# Side-chain swaps in a nanobody against a TcdB helical domain

The target is the TcdB toxin N-terminal helical domain-containing protein from Escherichia coli.

Target sequence: MSPKDKKLIKILKDEIRTYISLPEKNSRKGIESLKNQASILEKLRADVSPVVQDNISEIISSLHSEYKSLKVEIDKKFM

Starting nanobody, numbered sequentially along the chain: QVQLVESGGGLVQAGGSLRLSCAASGSISIFRSMGWYRQAPGKQRELVATIGITGPLKYADSVKGRFTISRDNAKNTVYLQMNSLKPEDTAVYYCRHRQLGDDDFYDYWGQGTQVTVSS

Co-folded model of the target and the binder:
């Protein structure tokens, strides 16, 4: 994992920790945190180096699938 | 560094219920997603249910309304309550944990537990 990837993972962990600790997930801060997580996941997917192992790529894809599930639920709530 | 032990599988008549358990031990992280997958003979392994890293639940369409995923964080255990079982639910069920590490990502699978639903 590249130094840039490690920095993005640290930021993602901080966003996840913030989100989990919110008393109300359906809030301005909750929505902002989910959007930040999504942005980080897209950067990780785009910036995966050729030396990144298949296992790392699979984990990033799994997190991206979880983001898509979260986005669908958010979209339903705000329709 | 994480071991997953599945239990609760077996043989059951159509319409019956089973509860699967997956106990995790080792270096457990709060930055993890957990789930159940299944594989029938001659088919690809498919997602059944997951709990996302931030808590959201997801179910395969074929099990919605019949299966419920839940967790007990004090026991590091994830459950799959399977109701109204059908012969097409027959498969080996696998527990999966995906964790964010400091330097890497980690993906753990259990050994699987057989669920057989007789007509």
């Amino acid at each position: 994992m590249s130094p840039k990837d490690k920095k993005l993972i640290k930021i993602l962990k901080d966003e996840i920790r913030t989100y989990i600790s919110l008393p109300e997930k359906n809030s301005r801060k909750g929505i902002e945190s989910l959007k930040n997580q999504a942005s980080i996941l897209e950067k990780l997917r785009a910036d995966v180096s050729p030396v990144v192992q298949d296992n790392i790529s699979e984990i990033i894809s799994s997190l991206h699938s979880e983001y898509k599930s979260l986005k669908v639920e958010i979209d339903k709530k705000f329709m | 560094q994480v071991q997953l032990v599945e239990s609760g599988g077996g043989l059951v008549q159509a319409g019956g219920s089973l509860r699967l358990s997956c106990a995790a031990s080792g270096s457990i992280s709060i930055f993890r997603s957990m789930g159940w997958y299944r594989q029938a003979p001659g088919k690809q392994r498919e997602l059944v249910a997951t709990i996302g890293i931030t808590g959201p639940l997801k179910y395969a369409d074929s099990v919605k309304g019949r299966f419920t995923i839940s967790r007990d964080n004090a026991k590091n255990t994830v459950y799959l309550q399977m109701n109204s079982l059908k012969p097409e639910d027959t498969a080996v069920y696998y527990c999966r944990h995906r964790q964010l590490g400091d330097d890497d990502f980690y993906d753990y699978w259990g050994q699987g537990t057989q669920v057989t639903v007789s007509s």

All structures and binding effects here come from computational prediction, not laboratory measurement.

## Step 1: P56R/R98L/F105V

With P56R/R98L/F105V, predicted binding goes up, making this the current lead. Two positions without steady contacts gain them: CDR2's R56 meets target E66, and CDR3's L98 rests against target N55 and E58. These gains may outweigh the shrinkage at 105, where valine keeps only target I56 from phenylalanine's wider patch, and binder D103's lost salt bridge to target K6.

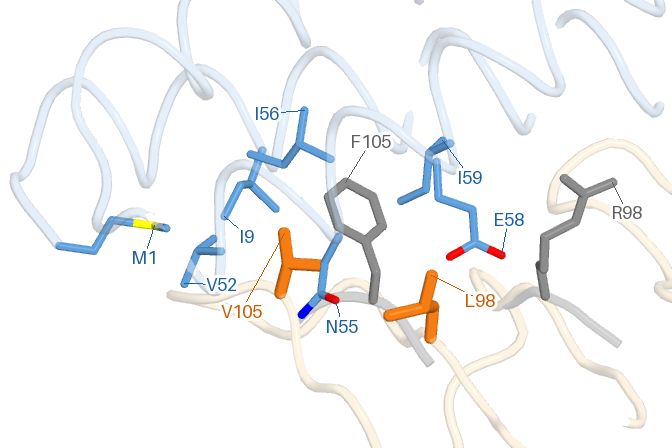
F105V and R98L near target N55, I56 and E58, with old side chains gray, new ones orange and target residues blue. Throughout, dashed lines are the polar contacts of just the one model drawn; only those that persist from model to model count as bonds in the text.

## Step 2: T54M/R96T

Engineered into the current lead, T54M/R96T greatly loosens predicted binding, and no reliable pose emerges. Methionine lacks the hydroxyl with which T54 can hydrogen-bond to target E66, and threonine cannot replace R96's salt bridge to target E58. Either loss could matter.

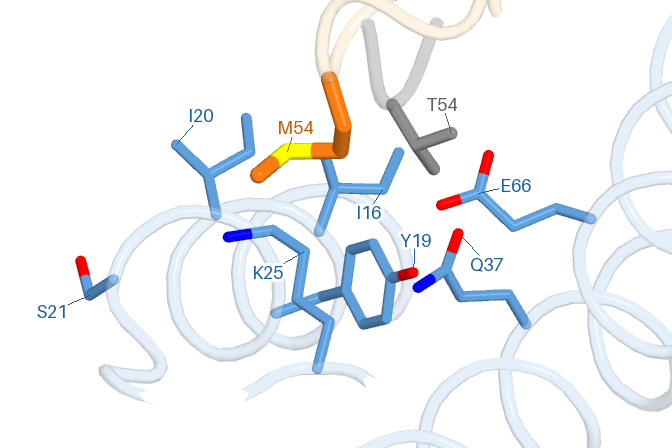
T54M, overlaid on the earlier pose, near target Y19 and E66.

## Step 3: T54L/D104Y/D107G

With T54L/D104Y/D107G, the nanobody is expected to bind far better, and this becomes the current lead. L54 trades threonine's contact with target Y19 for a largely hydrophobic patch of I16, L63, E66 and L70, while the backbone of binder residues 53–56 hydrogen-bonds to target E66. Y104 and G107 only graze the target, but removing two aspartates may also help.

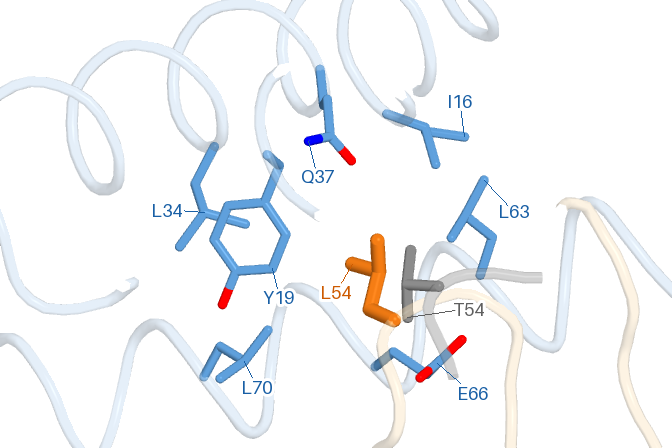
T54L near target I16, L63, E66 and L70.

## Step 4: R96A/L98F/Y104E

R96A/L98F/Y104E shifts predicted binding sharply for the worse. F98 keeps leucine's partners and E104 settles against target M1, but A96 gives up arginine's salt bridge to target E58 and hydrogen bond to N55. That lost pairing is the likeliest cause.

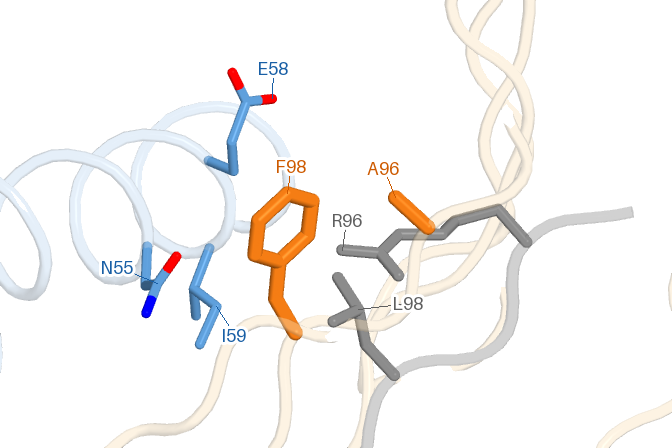
L98F and R96A beside target N55, E58 and I59.

## Step 5: F31Q/L100I

F31Q/L100I renders the nanobody a much weaker predicted binder. CDR1's F31 lies across target K13, I16 and R17, whereas polar Q31 finds no lasting partner. I100 reaches target L12 but loses leucine's contacts with I9 and I59. Binder I53 and L54 also leave target I16, suggesting a disturbed hydrophobic cluster.

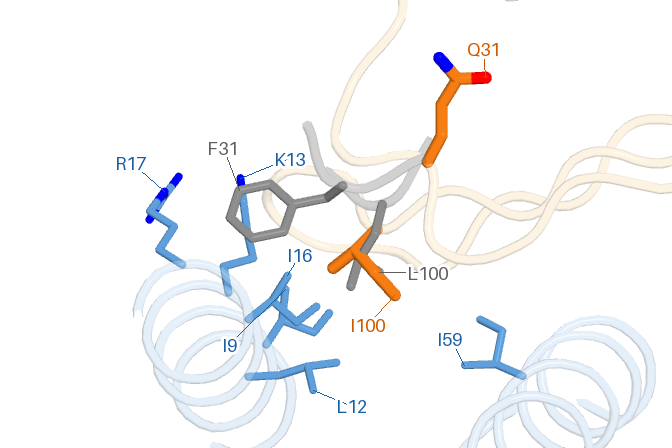
L100I and F31Q near target L12, K13, I16 and R17.

## Step 6: I53L/L98N

Once the nanobody acquires I53L/L98N, the modelled complex is less stable. L53 retains target I59 but loses I16, L63 and a backbone hydrogen bond to E66. N98 hydrogen-bonds to target N55 and E58 but leaves I59. The new polar contacts apparently do not repay the lost packing.

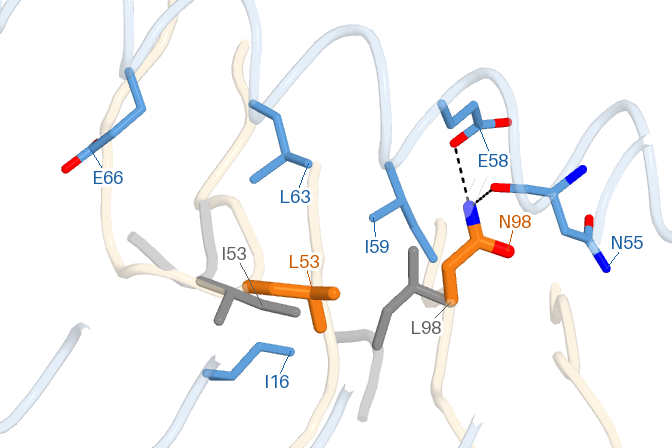
I53L and L98N near target I16, N55, E58 and I59.

## Step 7: L54T/Y104T

With L54T/Y104T, predicted binding rises steeply, giving a new current lead. The restored T54 returns to target Y19 and hydrogen-bonds to E66, although CDR2's backbone bonds to E66 disappear. T104 merely brushes target I9 and V52, while binder L100 regains target L12 and G101 its backbone bond to target K13.

This design differs from the step 1 lead only by D104T/D107G, so that pair brings a large predicted gain without L54. Its sparse contacts do not explain why; less negative charge in CDR3 is one possibility.

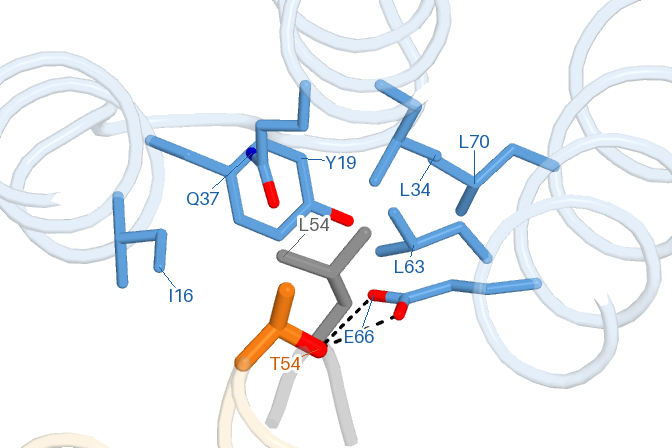
L54T near target Y19, L63 and E66.

## Step 8: R56L/L98K/V105F

Built into the current lead, R56L/L98K/V105F severely loosens predicted binding and leaves the pose uncertain. Leucine cannot reproduce R56's salt bridge to target E73 or hydrogen bond to S69. K98 puts charge where leucine meets target I59, and F105 adds bulk where valine fits against target N55 and I56.

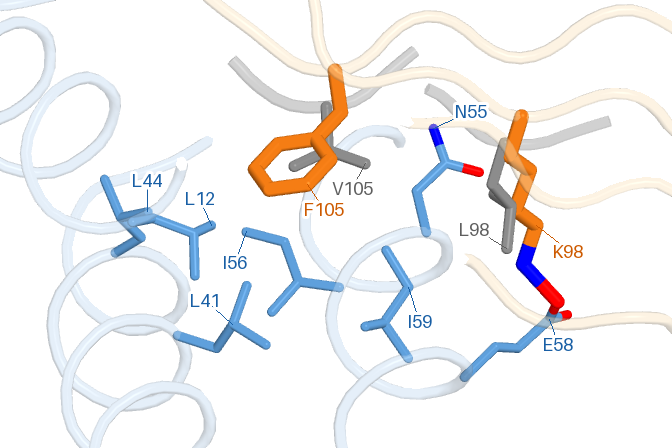
V105F and L98K near target N55, I56, E58 and I59.

## Step 9: R96H/D102M/G107P

If R96H/D102M/G107P is made, the nanobody is expected to bind far worse, with no dependable pose. D102 and G107 hardly touch the target, so suspicion falls on H96, shorter than arginine and mostly neutral, as a partner for target E58. Proline could also strain the loop.

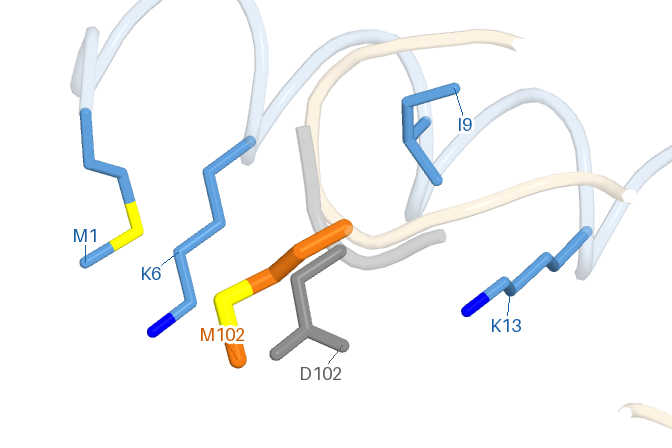
D102M, overlaid on the earlier pose, near target K6, I9 and K13.

## Step 10: F31Y/L100F/T104D

F31Y/L100F/T104D moves predicted binding strongly downward, and the nanobody cannot be placed with confidence. The swaps add a hydroxyl to the ring covering target I16, enlarge the side chain against target L12 and K13, and restore an acid at binder position 104. Their effects cannot be separated.

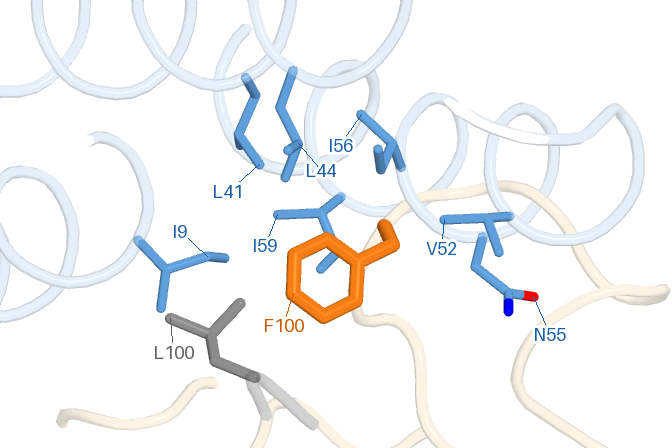
L100F, overlaid on the earlier pose, near target I9, I56 and I59.

## Step 11: F31D/T54Y/D103K

F31D/T54Y/D103K makes predicted binding far less potent, despite new contacts. D31 forms a salt bridge with target R17 but leaves K13, and Y54 spreads onto target I16, I20 and L63 and hydrogen-bonds to Q37. K103 keeps target M1 but loses D5 and K6. Losing the ring at 31, or placing lysine near target K6, may outweigh the additions.

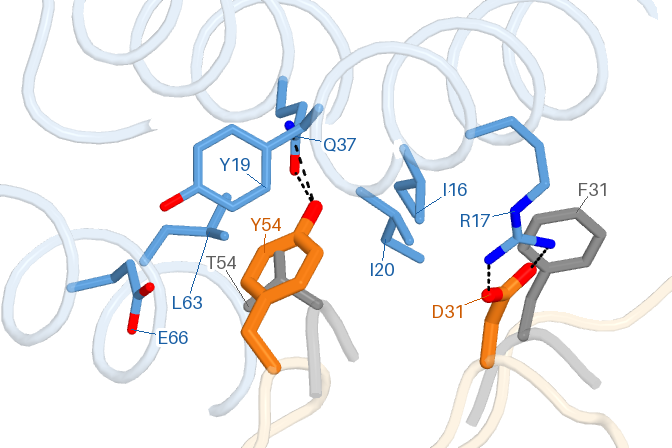
T54Y and F31D near target I16, R17, Y19 and Q37.

## Step 12: F31E/L100Y/D103F

Given F31E/L100Y/D103F, the complex is predicted to be much less stable, and its geometry is unresolved. E31 brings charge to the ring's site on target I16, Y100 may crowd target L12, and F103 removes an acid beside target K6.

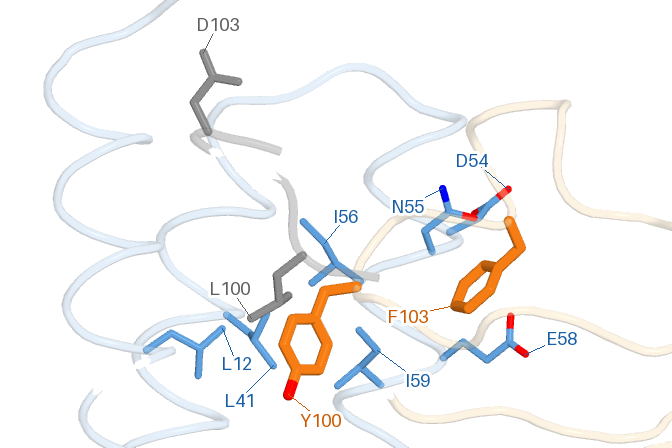
L100Y and D103F, overlaid on the earlier pose, near target L12, I56 and I59.

## Step 13: R56K/K58R

With R56K/K58R, predicted binding stays about level, and the current lead is kept. K56 still touches target E66 but drops the bonds to S69 and E73; R58 stays against target S65 without lysine's hydrogen bond. Those particular bonds seem dispensable, at least when both positions remain positive.

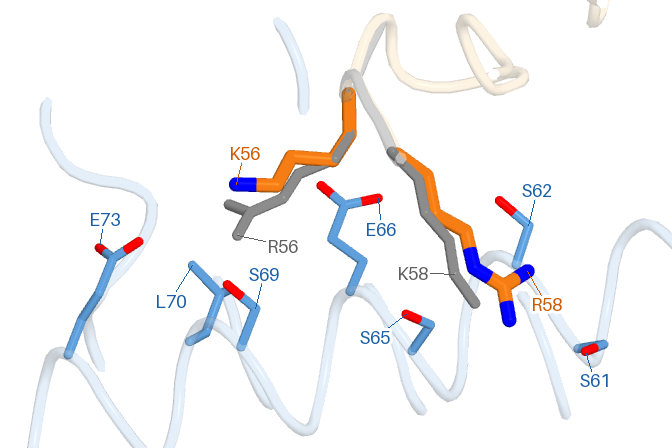
R56K and K58R near target S65, E66, S69 and E73.

## Step 14: R96D/D102W/D103F

Introduced into the current lead, R96D/D102W/D103F greatly weakens predicted binding, yielding no trustworthy pose. D96 probably turns attraction to target E58 into repulsion. The aromatic swaps also strip two acids from the loop beside target K6 and K13.

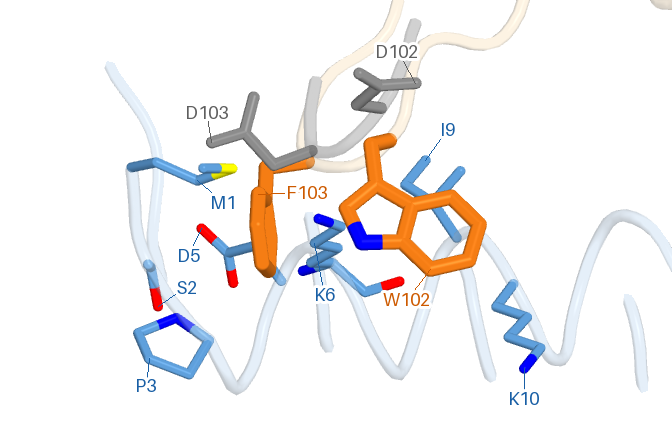
D103F and D102W, overlaid on the earlier pose, near target M1, K6 and I9.

## Step 15: F31W/R96V/D103N

With F31W/R96V/D103N, the nanobody is predicted to bind far worse, and its placement is doubtful. V96 cannot pair with target E58, and N103 neutralizes the charge beside target K6. W31 may be too large for its site on target I16, though these companions leave that open.

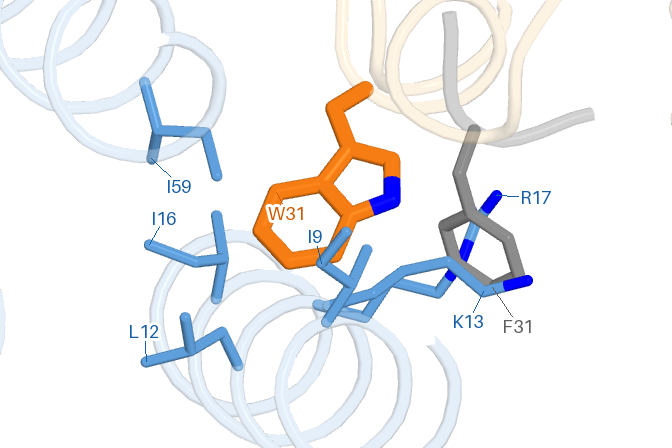
F31W near target K13, I16 and R17.

## Step 16: K58R/L98P/Y106G

K58R/L98P/Y106G shifts predicted binding heavily for the worse, without a settled pose. K58R is tolerated in step 13, which points toward the other swaps. Proline removes leucine's reach over target N55, E58 and I59 and constrains the backbone. Y106 only skims target N55, but glycine there could loosen CDR3.

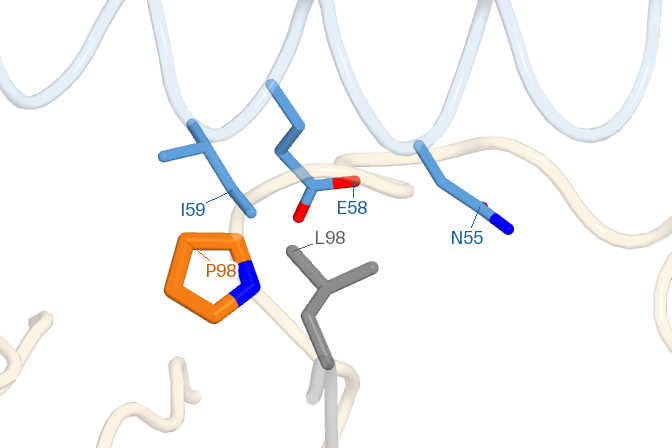
L98P, overlaid on the earlier pose, beside target N55, E58 and I59.

## Step 17: L100Y/D103E/V105Y

L100Y/D103E/V105Y leaves the nanobody a far weaker predicted binder with no clear pose. E103 preserves its charge, so the tyrosines are likelier culprits, replacing compact aliphatic groups against target L12 and I56. The starting design accommodates F105, however, so bulk at 105 is not a sufficient explanation.

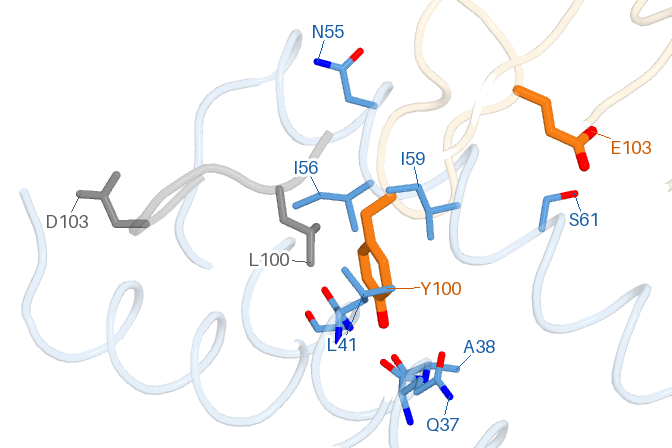
L100Y and D103E, overlaid on the earlier pose, near target L41, N55, I56 and I59.

## Step 18: I53T/R96V/G101S

After I53T/R96V/G101S, the modelled complex is far less stable and its arrangement uncertain. T53 brings a hydroxyl to hydrophobic target I16 and I59, and V96 forfeits the bridge to target E58. Serine may also disturb the turn where G101's backbone bonds to target K13.

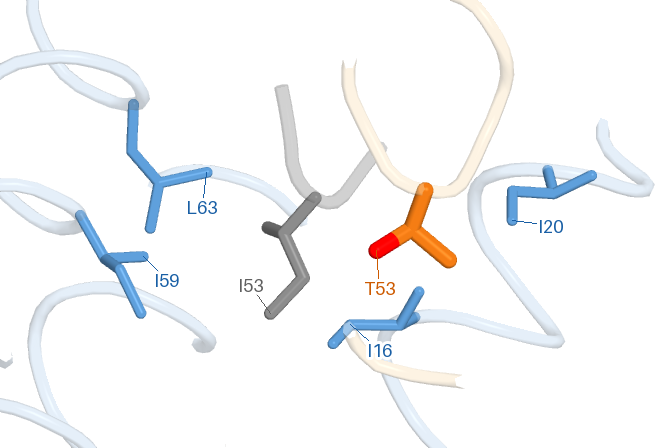
I53T, overlaid on the earlier pose, near target I16, I59 and L63.

## The resulting design

The step 7 design is the best overall, carrying P56R/R98L/D104T/F105V/D107G. It is predicted to bind far better than the start, with a confidently modelled interface.

Final sequence: QVQLVESGGGLVQAGGSLRLSCAASGSISIFRSMGWYRQAPGKQRELVATIGITGRLKYADSVKGRFTISRDNAKNTVYLQMNSLKPEDTAVYYCRHLQLGDDTVYGYWGQGTQVTVSS

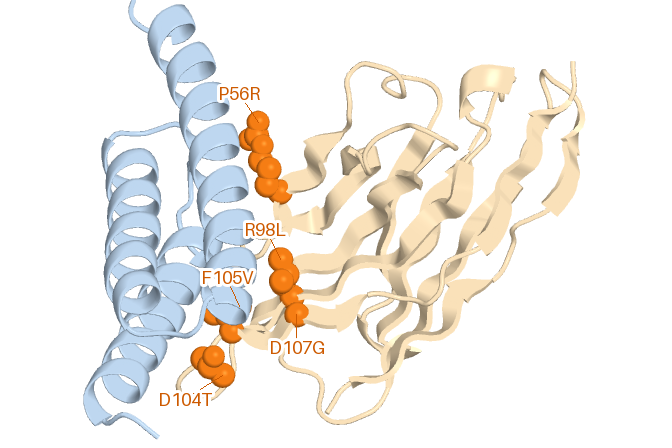
The final complex, with the target pale blue, the binder pale orange and side chains that differ from the start as orange spheres.

## What this target wants

The predictions favor hydrophobic side chains across the target's helices: binder F31 on target K13, I16 and R17, I53 on I16 and I59, L100 on L12 and K13, and L98 and V105 around N55, I56 and I59. They also favor arginine at binder position 96, paired with target E58, which framework Y37 hydrogen-bonds as well. Every variant replacing R96, F31 or L100 has much weaker predicted binding, although each carries other swaps too.

Around that core, the favored binder has a small hydroxyl-bearing T54 by target Y19 and E66, positive residues at 56 and 58 along target S65 to E73, G101 against target K13, and D103 near target K6. Neutral residues are preferred at peripheral positions 104 and 107.

The predictions argue against polar or charged replacements at binder positions 31, 53 and 98, aromatic rings at 100, and removing the positive charge at 96. Extra contacts elsewhere do not appear to compensate for disturbing these positions.